# Editing a nanobody against NUDT7

The target is peroxisomal coenzyme A diphosphatase NUDT7 from Lentibacillus.

Target sequence: MLRAEELIKRVDQHSPSLLGKEHYREYGILIPLIMVKGEIHLLFEVRAMNMRSQPGDVCFPGGRMEDGDINPEACAVRETCEEIGLTPSQIHNIHKLGHVISEGRIIHLFTGFIPSEDPLNPDPGEVDHVFTAPLDYFMTTTPERYQVGFRAIPEKDFPLDLIQGGENYNWQKRYIEELFFKYEDKVIWGLTAYLITRLINIVKP

Starting nanobody, numbered sequentially along its chain: QVQLVESGGGLVQAGGSLRLSCAASGSISDIYYTGWYRQAPGKQRELVAAIFNDGRTDYADSVKGRFTLSRDNAKNTVYLQMNSLKPEDTAVYYCNVLDKKTYWGQGTQVTVSS

Here is the predicted structure of the unmutated complex.
């Protein structure tokens, strides 16, 4: 049996943290900024068509943190270098914007400038191709908004008799908002569009 | 393309010191950071300390004030000076570097007897 004094001691020794953090997958994502004809563009990847998740989707460089990543910045740098063929010193002015929580993920978001005069070397195993779009397009365009609804589907034999209301329990319906940017022949949506809106909110005058 | 060799491990009594070395060789182009990690039996690997290309350093709270990183660029070697060693510092110590990708060393055993 735990005594009150021992409980207090153990709680007092605990540093406050995100409880349940181990249930989140952590990612590092870098928004590459590139000068094109004197203007700032964002660089995007179109995911390789043979990928298991989100083939052909538009995204920024990034990926899941690995044991060897010293911090989320290191993860974002590593993934960017692997996916678009850069060395770490070719990414300038790396700044952390913060993090977002999305669908069981903690996504650490960074910006960095990449060279405009050196050719990129995207990894064809992960990237079908890259393209750029002007930052100004996103600053002056209102994305289209749509709702996606979710509802609870309890498993078979869920113990309804243990909860207030039983079979009449009101499983509240949830909605999320999905944003769409259409730029030339590209559709940018989902997480990528959301991240763009976070960047725009930071840099708008 | 990059090979890492750790050295300097061994057996030491509590309160003692060791100096670990992480020597990089091969096709080195652009090391972003060098990190030191340790893994005790039955535990997950944990970060101990790191030194970045711009000179920033980061230390785990458990080793701050006792462990110090240094770098010899002429030898492509990063050193971890470990002072005031405790039995809980016992582990296999690994270094890694991020160049174009992550490279790991084979590890070196550090054992601190009580």

All structures here are computer models, and every binding outcome is predicted from them rather than measured.

## Trial 1

The binder's edits are tyrosine 32 to isoleucine and threonine 102 to glycine. Tyr32, in CDR1, hydrogen-bonds to target Glu73 and rests against Val77 and Pro88; Thr102, in CDR3, grazes target Arg78. What do these edits do to the complex?

They greatly weaken predicted binding, and no reliable pose emerges. Isoleucine cannot make tyrosine's hydrogen bond and glycine may loosen CDR3, but their effects cannot be separated.

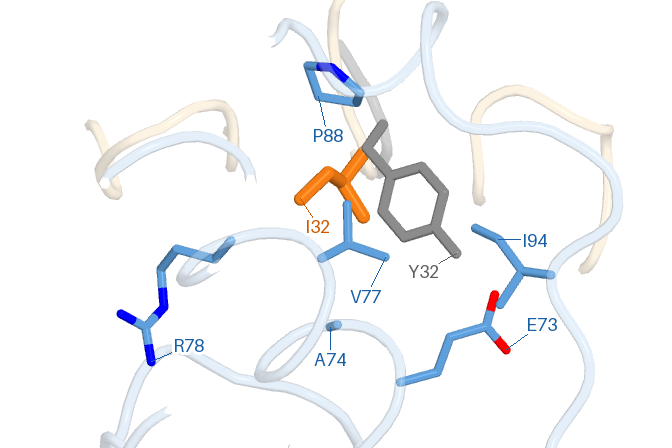
Tyrosine 32 to isoleucine near target Glu73, Val77 and Pro88, with the old side chain gray, the new orange and the target blue. Only one of the repeated predictions is pictured each time, with dashes for its possible hydrogen bonds; some don't hold up in repeat predictions, and the text doesn't count them.

## Trial 2

The edit is aspartate 30 to glycine, in CDR1. Asp30 hydrogen-bonds to target Thr87 and Ser89 and lies against Pro88. Does this leave binding better or worse than the baseline, still the starting design?

Worse, the prediction says, and the placement becomes uncertain. Glycine has no side chain to accept hydrogen bonds, which probably costs this design an anchor.

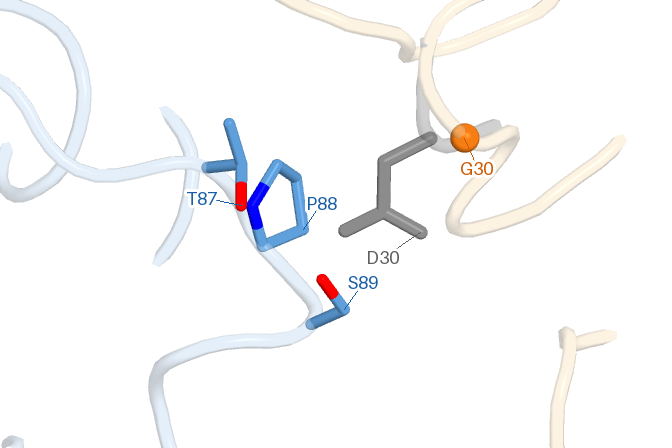
Aspartate 30 to glycine beside target Thr87, Pro88 and Ser89.

## Trial 3

In CDR3, Asn96 hydrogen-bonds to the backbone of target Gly68. The edit is asparagine 96 to lysine. Which binds more tightly, variant or baseline?

The baseline, by a wide predicted margin; the variant has no dependable pose. A short amide suits a close approach to the target's loop, where lysine is probably too long.

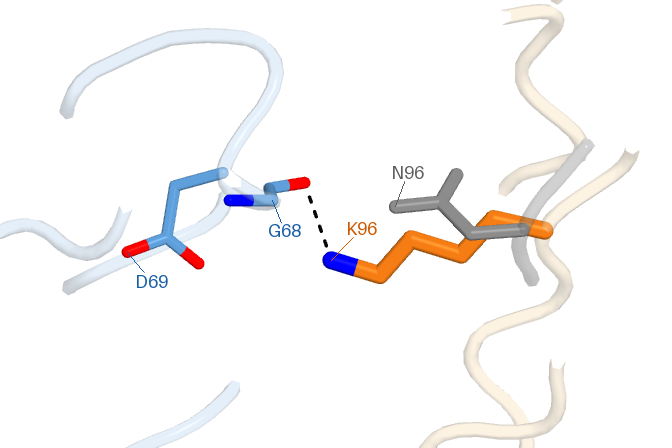
Asparagine 96 to lysine beside target Gly68 and Asp69.

## Trial 4

The edit is tyrosine 32 to lysine, replacing the ring that meets target Glu73, Val77 and Pro88. Does it weaken or strengthen binding?

It weakens predicted binding, leaving the pose unresolved. Lysine could in principle pair with Glu73, but positive charge alone apparently does not compensate for the lost contacts.

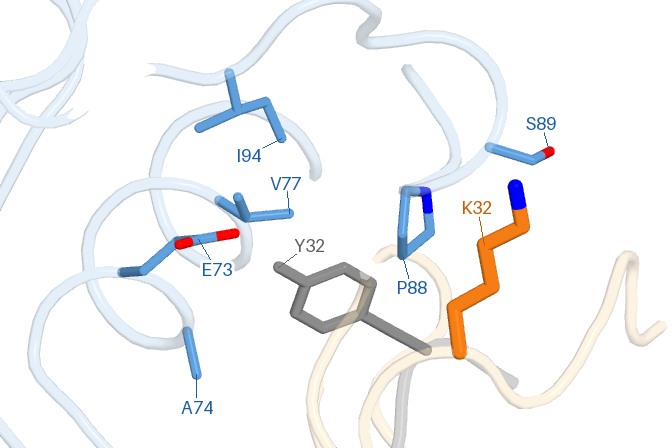
Tyrosine 32 to lysine near target Glu73, Val77 and Pro88.

## Trial 5

The edits are tyrosine 32 to arginine and phenylalanine 52 to isoleucine. Tyr32 contacts target Glu73, Val77 and Pro88, while Phe52, in CDR2, leans on target Ile70. With only these differences, would binding stay the same?

No, it is predicted to increase, and both edits enter the baseline. Arg32 lies against target Ser89, and Ile52 only brushes Asn71. The binder's Tyr33 now packs against Glu73 and Val77 and hydrogen-bonds to Glu73, while its Asp30 loses several contacts. Tyr33 seems to inherit the helix surface that Tyr32 vacates, though neither edit can be credited alone.

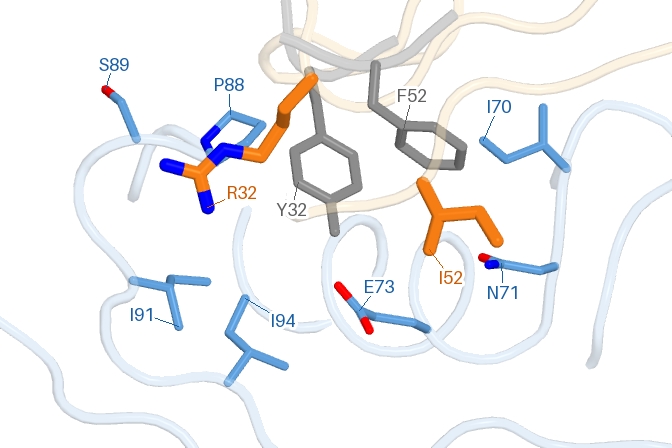
Tyrosine 32 to arginine and phenylalanine 52 to isoleucine, with target Ile70, Asn71, Glu73 and Ser89.

## Trial 6

The edit is aspartate 99 to methionine, at a CDR3 position that only skims target Thr87 and Pro88. Would the binder lose grip?

Yes, its predicted grip loosens sharply, with no trustworthy pose. Such slight contacts do not explain the loss; the aspartate may help shape CDR3.

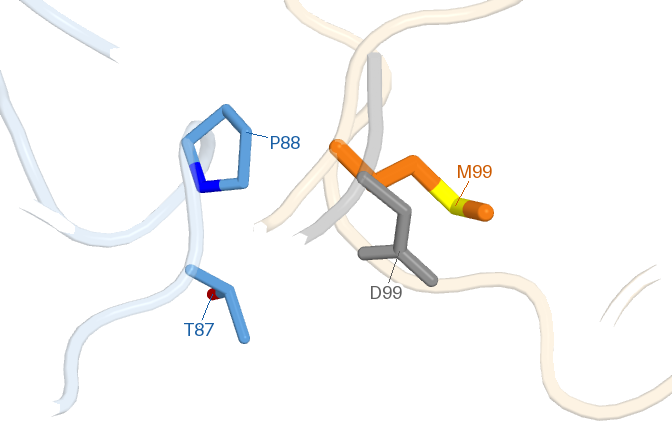
Aspartate 99 to methionine, overlaid on the earlier pose, near target Thr87 and Pro88.

## Trial 7

The edits are tyrosine 33 to methionine and leucine 98 to methionine. Tyr33, in CDR1, covers target Ile70, Ala74, Val77 and Pro88 and hydrogen-bonds to Glu73. Leu98, in CDR3, sits against target Ala74, Val77 and Arg78. What happens to the strength of the complex?

It falls steeply in the prediction, and no convincing pose remains. Methionine is hydrophobic but flexible, so either replacement may fit the helix less snugly.

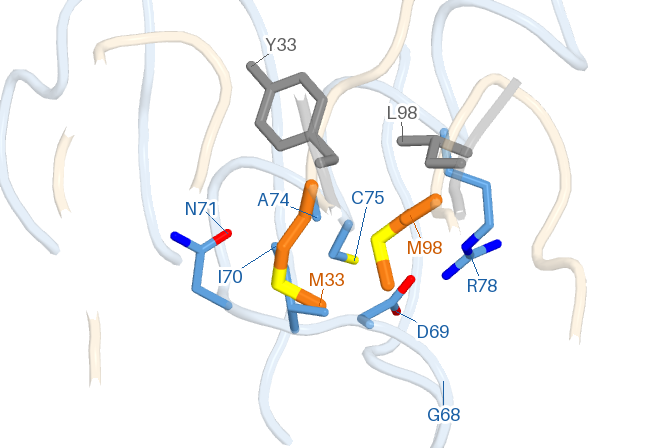
Tyrosine 33 and leucine 98 to methionine, overlaid on the earlier pose, near target Ile70, Ala74 and Arg78.

## Trial 8

The edits are tyrosine 33 to asparagine and asparagine 53 to lysine. Tyr33 spans the target's Ile70 and neighboring helix; Asn53, in CDR2, hardly reaches target Glu73 and Ile94. Is binding better or worse than the baseline's?

It is predicted to be much worse, without a settled pose. Asparagine can hydrogen-bond but lacks the ring's reach and surface, a plausible cause, although Lys53 may contribute.

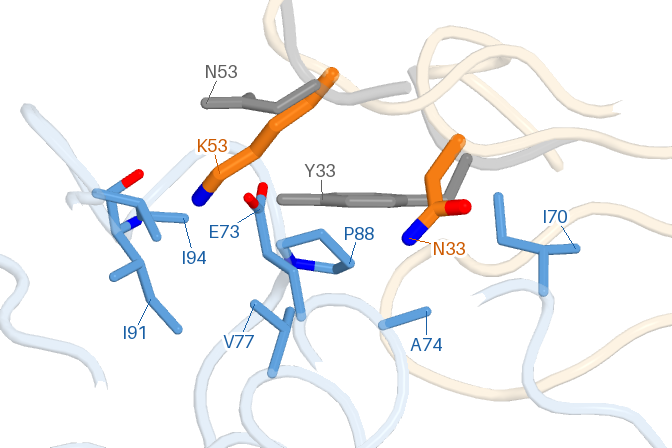
Tyrosine 33 to asparagine and asparagine 53 to lysine, overlaid on the earlier pose, near target Ile70, Glu73 and Ile94.

## Trial 9

The single edit is tyrosine 33 to proline, removing the side chain that bonds to target Glu73 and covers Ala74 and Val77. Which holds the target more tightly, variant or baseline?

The baseline is predicted to hold far more tightly, and the variant cannot be placed reliably. Losing Tyr33's contacts is the likely reason, and proline may also distort CDR1.

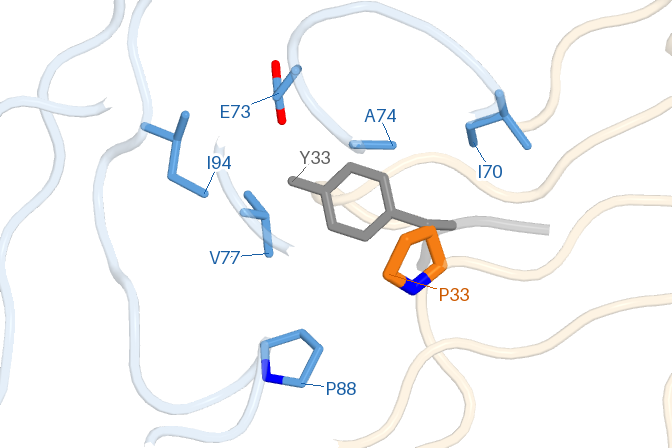
Tyrosine 33 to proline near target Ile70, Glu73, Ala74 and Val77.

## Trial 10

The edit is tyrosine 33 to valine, facing the same patch around target Ile70, Glu73 and Val77. Does it weaken or strengthen binding?

It greatly weakens predicted binding, again with no credible pose. Valine spares the backbone proline's constraint, so the shared problem is probably the missing ring and hydroxyl. A small hydrophobic group seems insufficient.

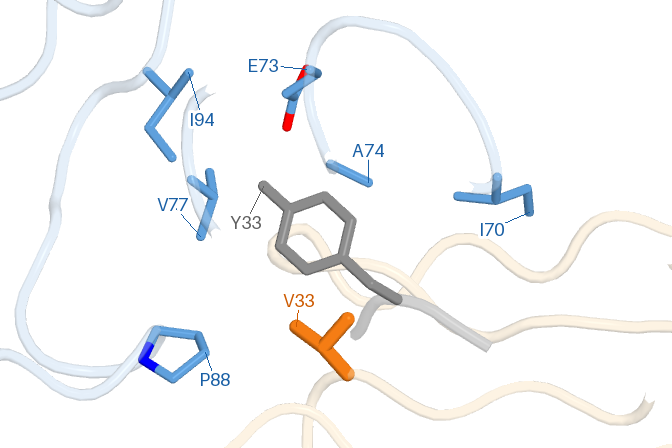
Valine in place of tyrosine 33, facing target Ile70, Glu73 and Val77.

## Trial 11

The edits are tyrosine 33 to proline and aspartate 99 to tyrosine. Tyr33 lies across the target's Glu73 helix, while Asp99 grazes target Thr87 and Pro88. Would binding remain the same?

No, it is expected to drop heavily, and the pose is indeterminate. Pro33 alone already causes a large loss, so this shows only that Tyr99 does not rescue it.

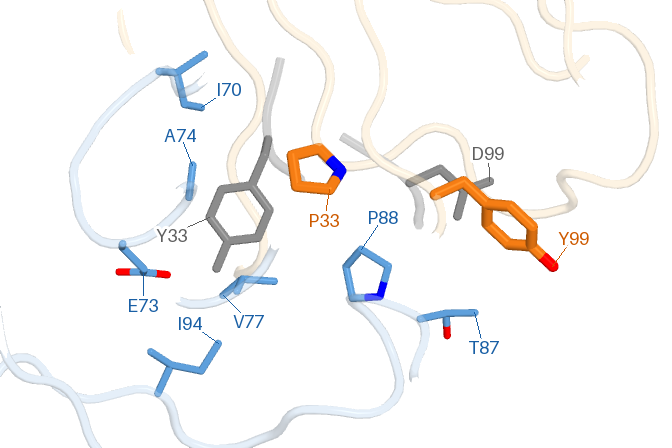
Tyrosine 33 to proline and aspartate 99 to tyrosine, with target Glu73, Val77, Thr87 and Pro88.

## Trial 12

The edits are arginine 32 to tyrosine and tyrosine 33 to aspartate. Arg32 touches target Ser89, and Tyr33 bonds to target Glu73 amid its hydrophobic neighbors. Would this variant lose grip?

Yes, its modeled grip is far looser, with no firm placement. Asp33 could repel Glu73, and restoring Tyr32 apparently cannot compensate for the ring lost next door.

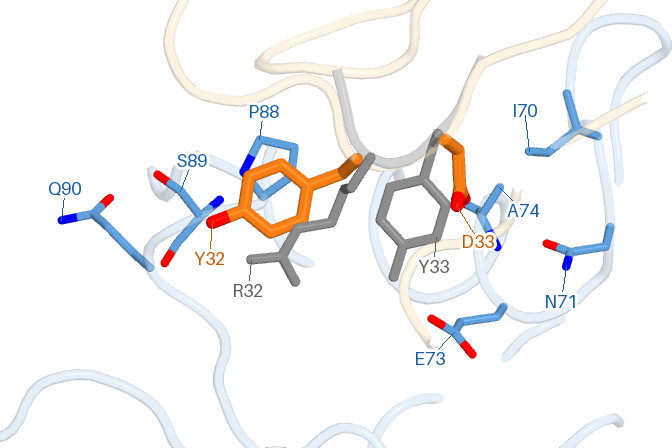
Arginine 32 to tyrosine and tyrosine 33 to aspartate, overlaid on the earlier pose, near target Ile70, Glu73 and Ser89.

## Trial 13

In CDR3, Lys100 rests on target Thr87. The edit is lysine 100 to tyrosine. What does it do to the strength of the complex?

It lowers the predicted strength. Tyr100 still rests on Thr87, so the contacts do not explain the decline. Lysine's positive charge may suit this acidic target better.

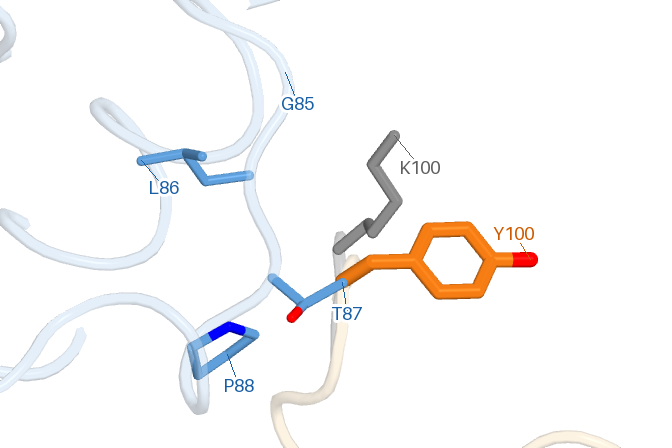
Lysine 100 to tyrosine beside target Thr87 and Pro88.

## Trial 14

Both edits fall in CDR1: arginine 32 to methionine and glycine 35 to tryptophan. Arg32 meets target Ser89, and Gly35 just reaches target Ile70. Is binding better or worse than the baseline's?

Far worse, as modeled, and no clear pose results. Tryptophan may crowd a space that glycine leaves open, and methionine lacks arginine's polar tip; either could be responsible.

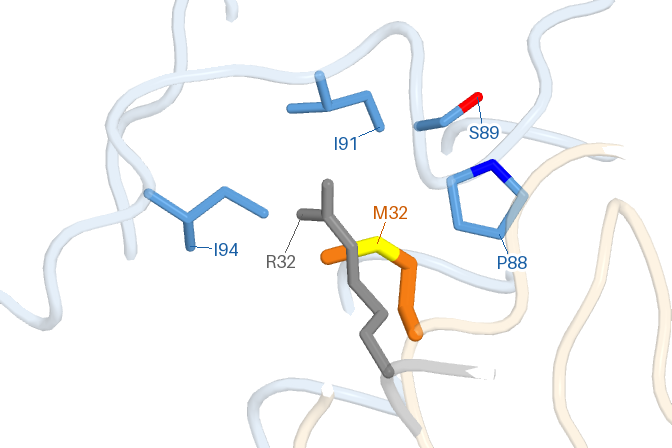
Arginine 32 to methionine, overlaid on the earlier pose, near target Pro88, Ser89 and Ile91.

## Trial 15

The edit is threonine 34 to glutamine, at a CDR1 position in only faint contact with target Ile70. Which binds more tightly, variant or baseline?

The variant is predicted to, and it becomes the baseline. Gln34 remains marginal to the interface, but the binder's Arg32 gains hydrogen bonds to the backbone of target Pro88 and Ile91. Its Tyr33 leaves Pro88, and its Tyr37 leaves Ile70. The benefit is probably indirect, through a shift of CDR1 that positions the arginine.

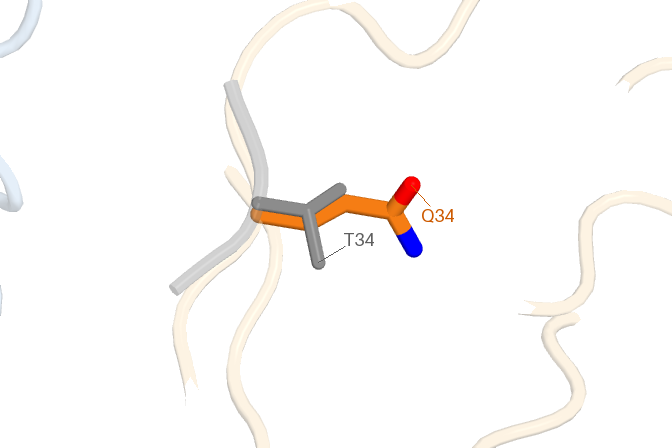
Threonine 34 to glutamine, with no target residue close enough to be drawn.

## Trial 16

The edits are arginine 32 to phenylalanine and threonine 102 to valine. Arg32 bonds to the backbone of target Pro88 and Ile91; Thr102 skims target Gly68 and Arg78. Do they weaken or strengthen binding?

They weaken predicted binding considerably. Phe32 packs against target Glu73, Ala74, Val77 and Pro88, while Val102 stays peripheral. The binder's Tyr33 loses Glu73 and Val77, bonding instead to the backbone of Gly68, and its Asp30 regains contacts with Pro88 and Ser89. Phenylalanine likely displaces Tyr33 while supplying none of arginine's hydrogen bonds, although Val102's part is not isolated.

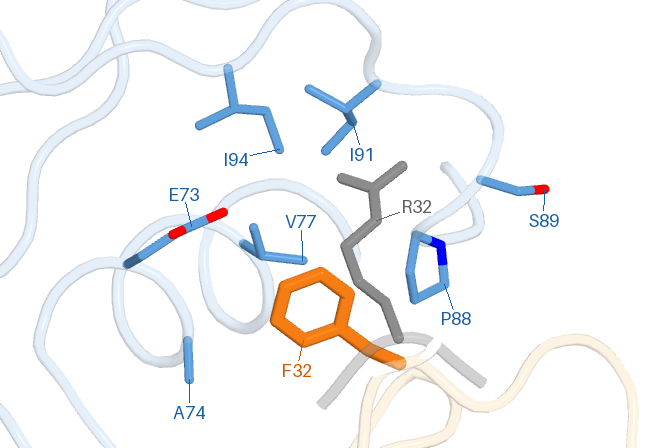
Arginine 32 to phenylalanine near target Glu73, Ala74, Val77 and Pro88.

## What the target wants

The best design comes from trial 15 and carries Arg32, Gln34 and Ile52. It is predicted to bind far better than the starting design, with a confidently modeled interface.

Final sequence: QVQLVESGGGLVQAGGSLRLSCAASGSISDIRYQGWYRQAPGKQRELVAAIINDGRTDYADSVKGRFTLSRDNAKNTVYLQMNSLKPEDTAVYYCNVLDKKTYWGQGTQVTVSS

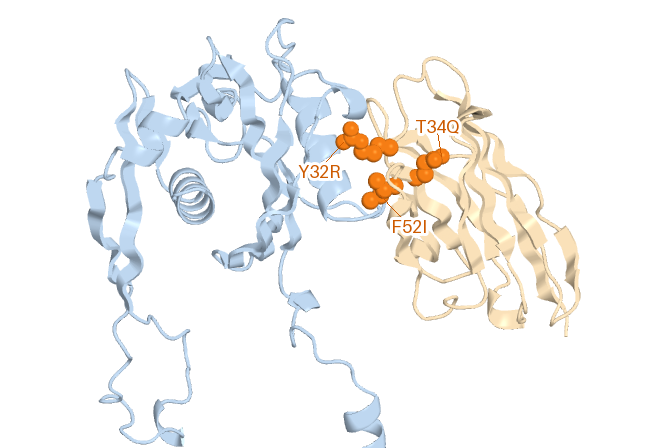
The final complex, with the target pale blue, the binder pale orange and side chains that differ from the start as orange spheres.

The predictions favor a ring with a hydroxyl at binder position 33, covering target Ile70, Ala74 and Val77 while bonding to Glu73. Beside it, they favor arginine at 32, donating hydrogen bonds to the backbone of target Pro88 and Ile91, apparently helped by Gln34. The binder's short, polar Asn96 and its Tyr37 hold the backbone of the target's Gly68 loop, and hydrophobic Leu98 rests on the helix around target Val77.

Other modeled contacts go untested: the binder's Arg56 forms a salt bridge with target Glu73, its Leu47 and Ala50 meet Ile70, and its Trp104 lies against Gly68.

The predictions argue against replacing binder Tyr33, and against lysine at 96, methionine at 99 or tyrosine at 100. More tentatively, since these come from paired edits, they disfavor a hydrophobic residue in place of Arg32 and bulk at position 35.